Antibody Fv designs against a YgiT-type zinc finger protein

The target was a YgiT-type zinc finger domain-containing protein from unclassified Spirochaetota, possibly a single domain of it.

Target sequence: MNIKQCPLCHNEVILGTALFSAELGEGVLIVKNVPATICPVCGEKWFDHETMIKLEAVADNARSRHALIEVVAFDAA

Starting Fv, with heavy and light chains each numbered sequentially: VH: EVKLLESGGGLVKPGGSLKLSCTASGILLSDYSLSWVRQIPEKRLEWVASISQTGAIKYPDSVAGRFTISRDNVRNILYLQMSSLRSEDTALYYCARDAVLDYWGQGTLVTVSS VL: DIVMTQAAFSNPVTLGTSASISCRSTKSLLSSKGVDFLYWYLQKPGQSPQLLIYQGTDLESGVPNRFSSSGSGTDFTLRISRVEAEDVGVYYCAQSRQIPYTFGGGTKLEIK

Structure prediction before any mutation:
């Protein structure tokens, strides 16, 4: 997703990193340092398509291992 | 997989109240801004409430003072409390995720009729 | 309020040909940073709306690239190249340039 101005507050967005969190059924995944577009005023965040593909793969791997709590860093490579 | 499911719709008399719920799975609602959008029987879509990730709330004048959006982050539920209901509030009510409304639930029907 | 205007029906199209759907706003949706706060949604029969295009021309993930949007300010056009049966439904434009956020009345895509 290529957000340039926040749809809610219209402030200029910044490029940064954010947490991604997801429920895995009986577990929780947290991925740190995920590249994101962020509204610095309202805190809204967006991840692009390539990033979401990688996050989905991380979540699928954690789910297949029946992880209860998993905290990992995002791998941009 | 993301799922949003609305509930709490039904038949109510003018002047009455209803509380709608939107339950979420696959995501944590605290990570997103959230909105209620209704679809009037003439197929018109109307925005009715939003709550930002930081808790900022907005309404159109048509529902301000009558509707209250709220979020329970512990239970992962979005709410719409509706009061002083009018016949023109009859619609299918959707909850939708984030500021661009990239994901919508299936909707819950509210009918206001005497 | 910003009024978003669409015709209720598109001209019927033959499968595999192109369709265009127009949307007009009573005020400019263009920001000082050159962003149009315009969105397109598709509601297929019996389904909830789905996002197609955001902030003017950007295509949502998973949406086929045969969908595109053009125009700026007050006049916008959604184009669908090589229309398929699955494209049947009602297309809505919407704006977030100012409160209240508003939707067009929807344009039903018809296939001959």

All structures and binding effects described here were predicted, and none was measured.

Taken as a whole, the light p.Val35Thr/light p.Arg97Met mutant was predicted to bind about as tightly as the starting template, which was kept. Light Val35 had rested against target Lys4 and Gln5. Threonine, similar in shape but carrying a hydroxyl, lost Lys4 and hydrogen-bonded to Gln5, perhaps an even trade. Light residue 97 only grazed target His10 either way.

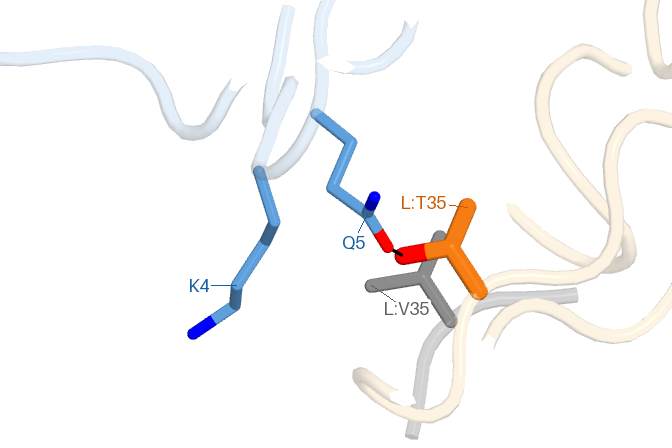
Light p.Val35Thr beside target Lys4 and Gln5, with the old side chain gray, the new one orange and target residues blue. The close-ups each come from a single predicted structure, whose polar contacts are dashed; the description keeps to bonds found in a majority of the models.

Next came light p.Ser31Arg/light p.Tyr54Arg. It left predicted binding about the same, and the template stayed. Light Ser31 had hydrogen-bonded to target Gln5, while framework light Tyr54 lay across target Met1, Asn2 and Ile3. The pose changed, with light Arg31 bonding to the target backbone at Val41 and light Arg54 at Pro7 and Leu8, so the tie did not show that arginine suited the original sites.

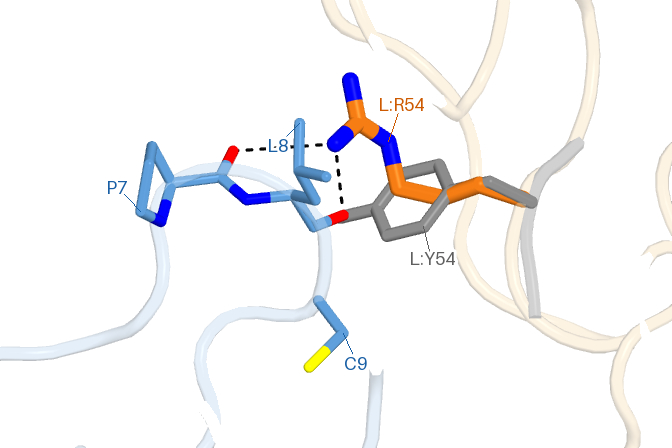
Light p.Tyr54Arg with target Pro7, Leu8 and Cys9, the old binder laid onto the new pose.

Heavy p.Gly26Arg/light p.Lys33Phe rendered the modelled binder less potent than the template. Light Lys33 gave up its salt bridge to target Glu12, and the phenylalanine settled among hydrophobic target residues Phe20, Phe47, Met52 and Leu55. Heavy Arg26 found no stable partner. Other contacts, including heavy Val100 against target Pro7, were lost, which may have outweighed the new packing.

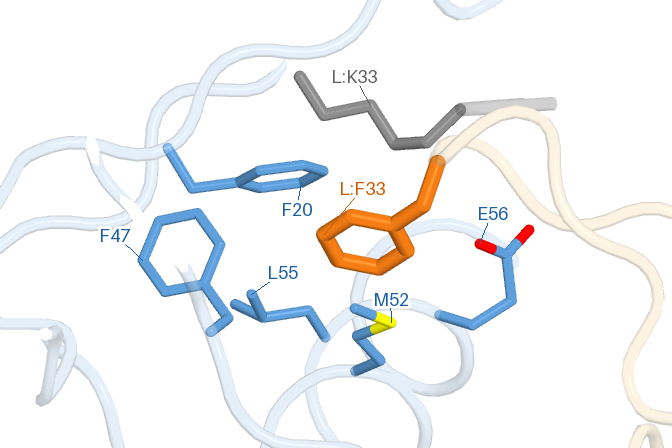
Light p.Lys33Phe with target Phe20, Phe47, Met52 and Leu55, the old binder laid onto the new pose.

For the modelled complex, heavy p.Asp31Gln/heavy p.Val100Leu was roughly affinity-neutral and was not adopted. Heavy Gln31 still leaned on target Lys45 but lacked the aspartate's salt bridge to it and hydrogen bond to target Ser21, suggesting that neither was essential. Heavy Leu100 kept target Pro7 and exchanged Met1 for Ile3, one hydrophobic neighbor for another.

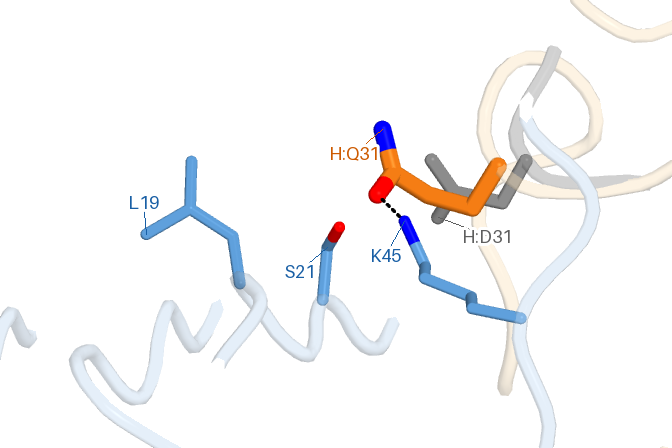
Heavy p.Asp31Gln with target Leu19, Ser21 and Lys45.

In silico, heavy p.Asp98Val/light p.Asp58Arg lowered affinity relative to the template. No reliable pose emerged. Removing heavy Asp98 from beside the like-charged target Glu44 might have brought relief, but light Asp58 had formed a salt bridge with target Lys4, which arginine would be expected to repel.

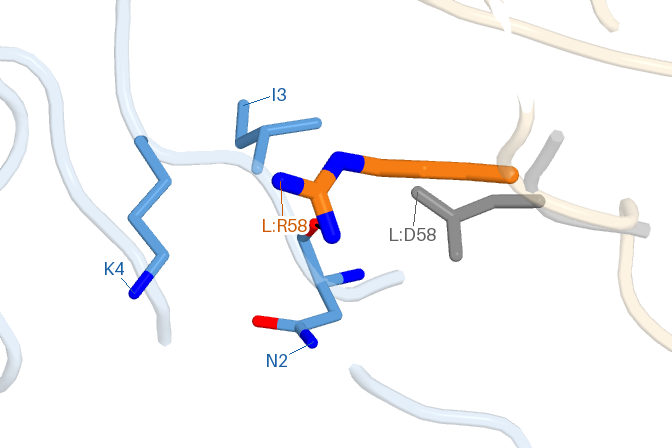
Light p.Asp58Arg with target Asn2, Ile3 and Lys4.

The heavy p.Ser52Asn/light p.Ser31His mutant was predicted to bind far less tightly than the template. Heavy Ser52 had brushed target Leu8, and light Ser31 had hydrogen-bonded to target Gln5. Either larger side chain may have fitted poorly, but the pose was too uncertain to tell.

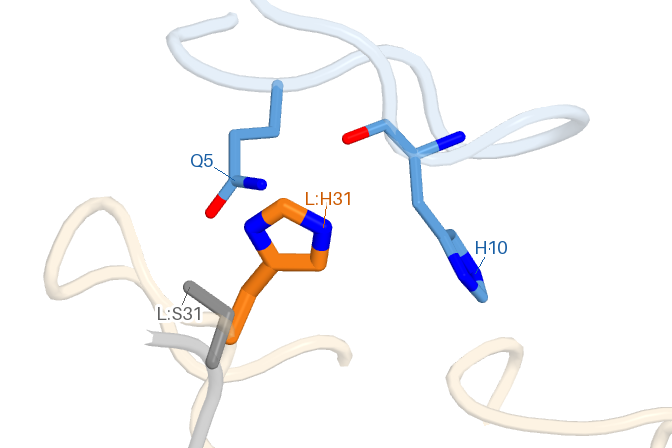
Light p.Ser31His with target Gln5 and His10, the mutant laid onto the template's pose.

Next came heavy p.Leu28Gln/light p.Gln55Trp. It hurt predicted binding severely and gave no dependable pose. Heavy Leu28 had rested on target Ser21. Light Gln55 had packed against target Ile3 and hydrogen-bonded to the backbone of Lys4 and Gln5, a role that a bulky indole probably could not reproduce.

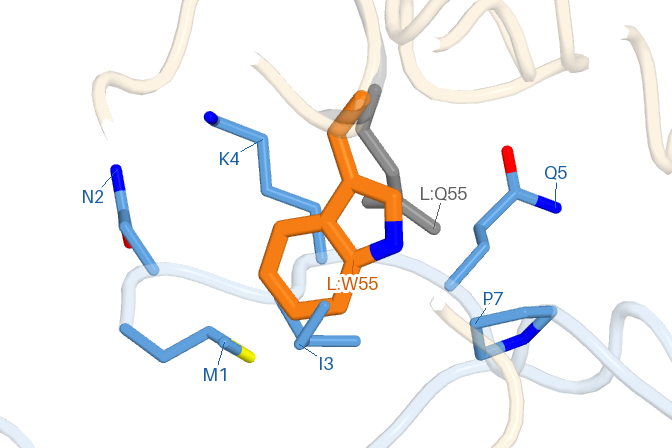
Light p.Gln55Trp with target Met1 to Gln5 and Pro7, the mutant laid onto the template's pose.

Heavy p.Asp102Lys/light p.Phe37Asn/light p.Tyr54Asn left the binder less potent than the template in prediction. Light Phe37 had covered target Gln5, Pro7 and His10, whereas asparagine offered only a hydrogen bond to Gln5. Light Asn54 scarcely reached the target's N-terminal stretch that tyrosine had covered, and heavy Lys102 lost a faint contact with target Met1. Losing the broad aromatic faces was a likely cost.

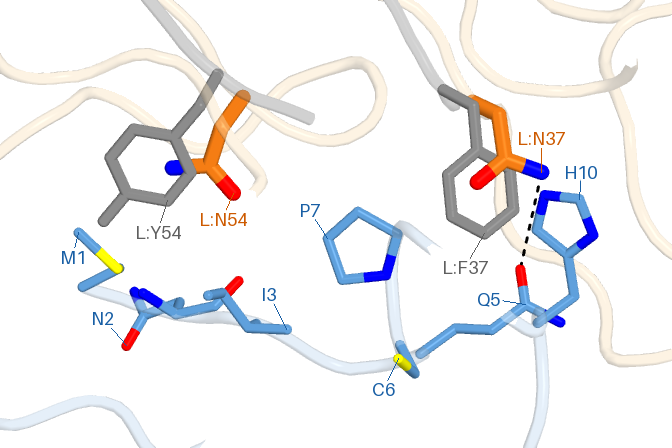
Light p.Tyr54Asn/light p.Phe37Asn with target Met1 to Ile3, Gln5 to Pro7 and His10.

For the modelled complex, heavy p.Leu28Thr/heavy p.Asp31Asn/light p.Asp58Glu was strongly affinity-enhancing and became the template. In CDR-H1, heavy Thr28 left target Ser21 to pack against Phe20 and Ala22, and hydrogen-bonded to helical target Glu56 through both backbone and side chain. Heavy Asn31 exchanged the salt bridge to target Lys45 for packing on Phe20 and a bond to the Ser21 backbone. Light Glu58 bonded to target Asn2 instead of pairing with Lys4. Heavy Tyr32 also gained target Met52, and heavy Gln53 bonded to target Glu44. The reseated CDR-H1 plausibly drove the gain, though no replacement was isolated.

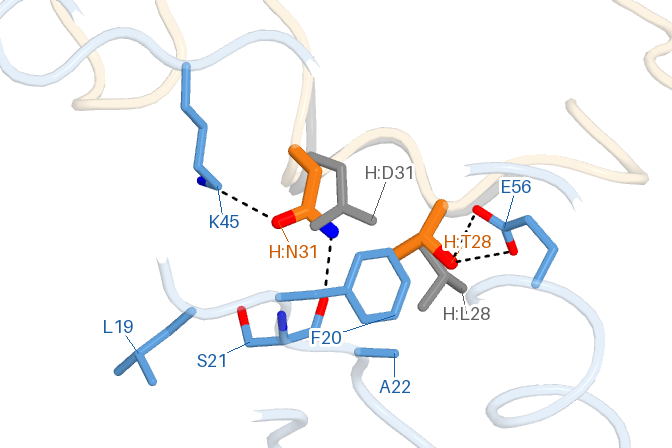
Heavy p.Leu28Thr/heavy p.Asp31Asn with target Leu19 to Ala22, Lys45 and Glu56, the old binder laid onto the new pose.

In silico, heavy p.Ser52Thr/light p.Ser96Asn raised affinity again, and both replacements were carried forward. With its extra methyl, heavy Thr52 packed against target Leu8, which serine had only brushed. Light Asn96 retained the bond from its backbone to target His10, and framework heavy Val2 gained target Met52. Closer hydrophobic packing may have accounted for the improvement.

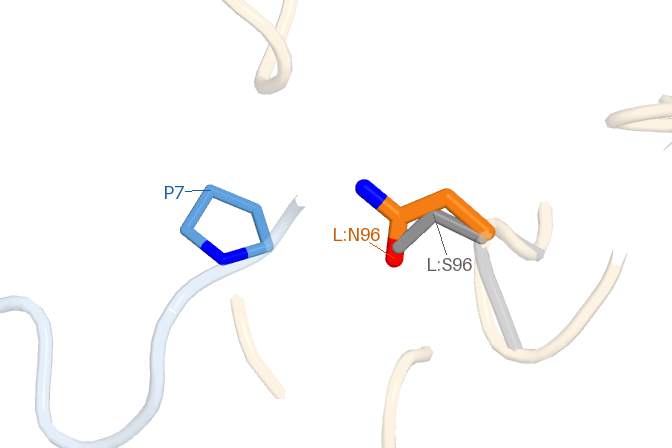
Light p.Ser96Asn near target Pro7.

The light p.Lys33Gln/light p.Tyr39Asn mutant was predicted to bind far less tightly than this new template. Light Gln33 lay against target Gln5 and Glu12 as lysine had, but without a charge to complement the glutamate. Light Asn39 lost the tyrosine's slight touch on target Pro7, and heavy Val2 left target Met52. These small changes did not readily explain so large a drop.

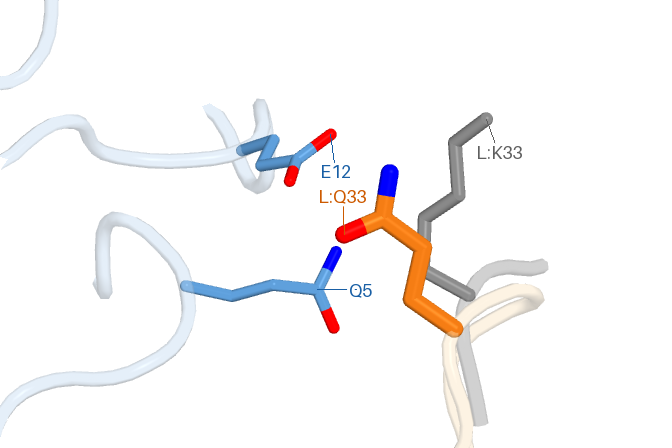
Light p.Lys33Gln with target Gln5 and Glu12.

Next came heavy p.Gly26Glu/light p.Phe37Gln. It hurt predicted binding badly. Light Gln37 hydrogen-bonded to target Gln5 and kept His10 but lost Pro7, again suggesting that an amide was a poor substitute for the ring. Heavy Glu26 remained at the fringe of target Glu56, where a like charge may also have been unwelcome.

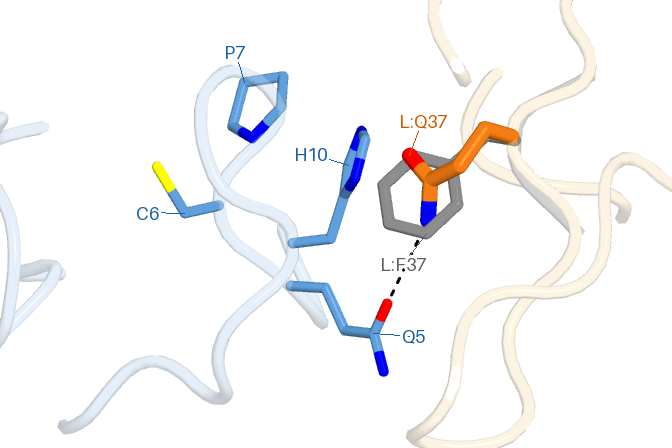
Light p.Phe37Gln with target Gln5, Cys6, Pro7 and His10.

Heavy p.Asn31Tyr/heavy p.Ala99Lys/light p.Lys33Tyr rendered the modelled binder far less potent than the template, with no trustworthy pose. Heavy Ala99 had faced target Pro7 and Leu8, a nonpolar spot probably ill suited to lysine. The tyrosines replaced heavy Asn31, which had bonded to the target's Ser21 backbone, and light Lys33 beside target Glu12. Any of the three could have been responsible.

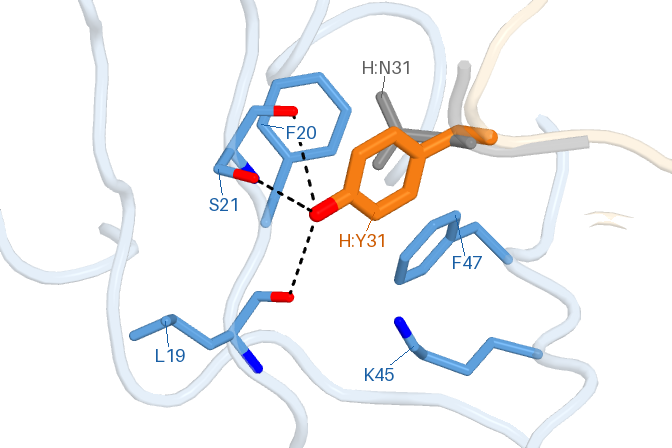
Heavy p.Asn31Tyr with target Leu19, Phe20, Ser21, Lys45 and Phe47.

For the modelled complex, heavy p.Asn31Asp/light p.Val35Thr was strongly affinity-reducing. Heavy Asp31 regained its salt bridge to target Lys45, but both it and heavy Thr28 lost target Phe20, and Thr28 also left Ala22. Light Thr35 added hydrogen bonds to target Gln5. Because that threonine had appeared in a neutral mutant of the earlier template, the aspartate was the likelier cause, perhaps by drawing CDR-H1 off its hydrophobic seat.

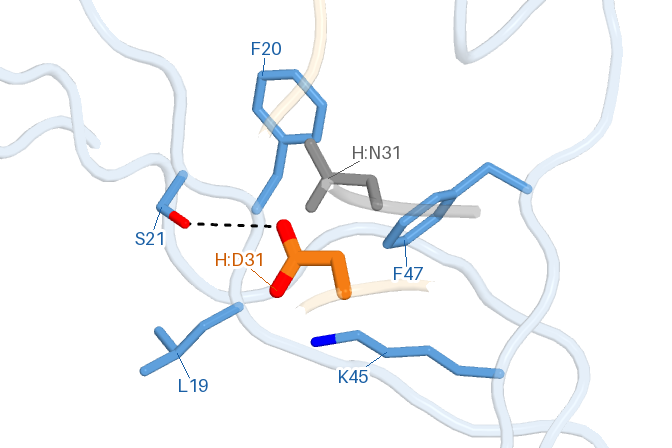
Heavy p.Asn31Asp with target Leu19, Phe20, Ser21, Lys45 and Phe47.

In silico, light p.Phe37Ile/light p.Tyr101Ser sharply lowered affinity and left the pose unresolved. Light Phe37 had spanned target Gln5, Pro7 and His10, while light Tyr101 had skimmed Pro7 and Leu8. Hydrophobicity at light 37 may not have sufficed without a flat ring, although the lost tyrosine could equally have mattered.

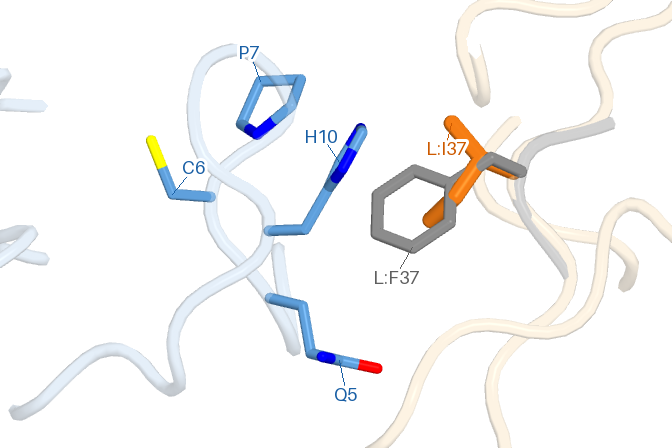
Light p.Phe37Ile with target Gln5, Cys6, Pro7 and His10, the mutant laid onto the template's pose.

The heavy p.Lys58Tyr/heavy p.Asp98Asn mutant was predicted to bind less tightly than the template. Heavy Asp98 had by then acquired a hydrogen bond to target Trp46, whereas asparagine, a weaker acceptor, merely packed there. Heavy Tyr58 lost the lysine's marginal contact with target Leu8. The missing bond was a plausible cause.

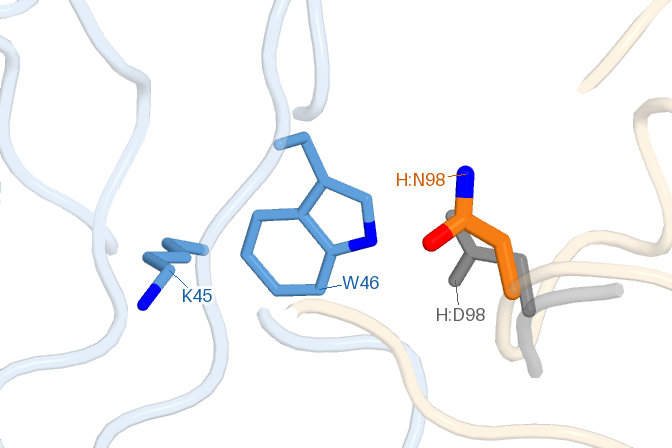
Heavy p.Asp98Asn with target Lys45 and Trp46.

Next came heavy p.Thr52Ile/light p.Ser96Glu, counted from the starting sequence at light 96, where the template carried asparagine (light p.Asn96Glu). It hurt predicted binding greatly. Heavy Ile52 kept target Leu8 and reached Glu44, light Glu96 kept the backbone bond to target His10, and heavy Val100 lost target Pro7. The contacts explained little, though a nonpolar group beside Glu44 or the added charge may have been costly.

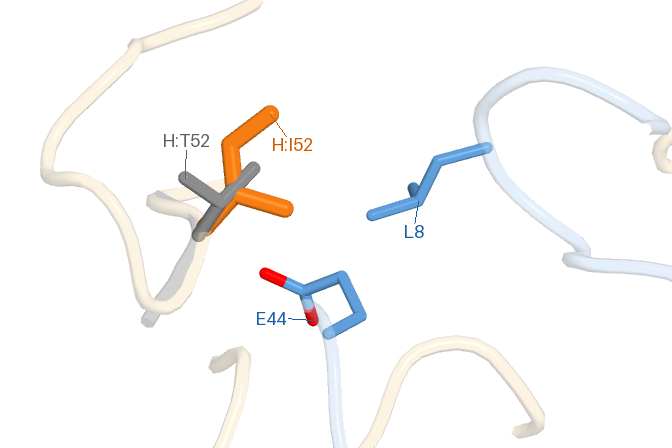
Heavy p.Thr52Ile with target Leu8 and Glu44.

Heavy p.Gly26Asn/heavy p.Ala99Ile rendered the modelled binder more potent than the template and was adopted. Heavy Ile99 met target Pro7 and Leu8 as alanine had, presumably filling that nonpolar site more fully, while heavy Asn26 hardly touched target Glu56. Heavy Tyr32 gained target Phe47 and heavy Ser33 bonded to target Glu44, although light Glu58 lost its bond to target Asn2, and heavy Gln53 one to target Lys45.

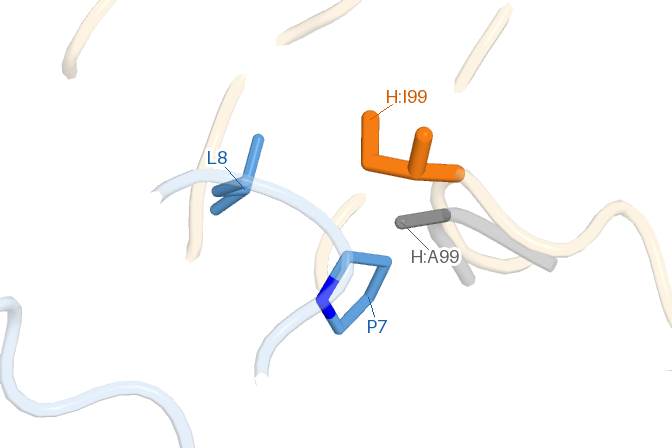
Heavy p.Ala99Ile with target Pro7 and Leu8.

That mutant was the best overall, with a confidently modelled interface and far better predicted binding than the start. It carried heavy Asn26, Thr28, Asn31, Thr52 and Ile99, with light Glu58 and Asn96.

Final sequence: VH: EVKLLESGGGLVKPGGSLKLSCTASNITLSNYSLSWVRQIPEKRLEWVASITQTGAIKYPDSVAGRFTISRDNVRNILYLQMSSLRSEDTALYYCARDIVLDYWGQGTLVTVSS VL: DIVMTQAAFSNPVTLGTSASISCRSTKSLLSSKGVDFLYWYLQKPGQSPQLLIYQGTELESGVPNRFSSSGSGTDFTLRISRVEAEDVGVYYCAQNRQIPYTFGGGTKLEIK

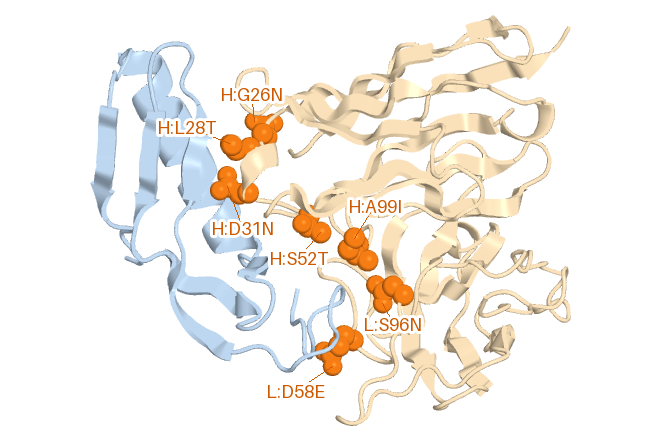
The final complex, with the target pale blue, the binder pale orange and side chains that differ from the start as orange spheres.

Replacements always came in groups, so preferences at single positions remained inferences. On the heavy chain, the predictions favored compact, neutral polar residues in CDR-H1: Thr28 bridging target Phe20, Ala22 and Glu56, and Asn31 on Phe20 and the Ser21 backbone. Target Pro7 and Leu8 suited aliphatic heavy Ile99 and Val100, with the smaller Thr52 alongside. Hydrogen bonds ran from heavy Ser33 and Gln53 to target Glu44, and from heavy Asp98 to target Trp46.

On the light chain, the predictions favored aromatic Phe37 over target Gln5 and His10, and Tyr54 over target Met1 to Ile3. They also favored Gln55 bonding to the backbone of target Lys4 and Gln5, positive Lys33 near target Glu12, and an acidic residue at light 58 near target Lys4. They argued against removing light Phe37 or Lys33, placing a charge at heavy 26 or 99, and restoring heavy Asp31 for its salt bridge at the expense of packing on target Phe20.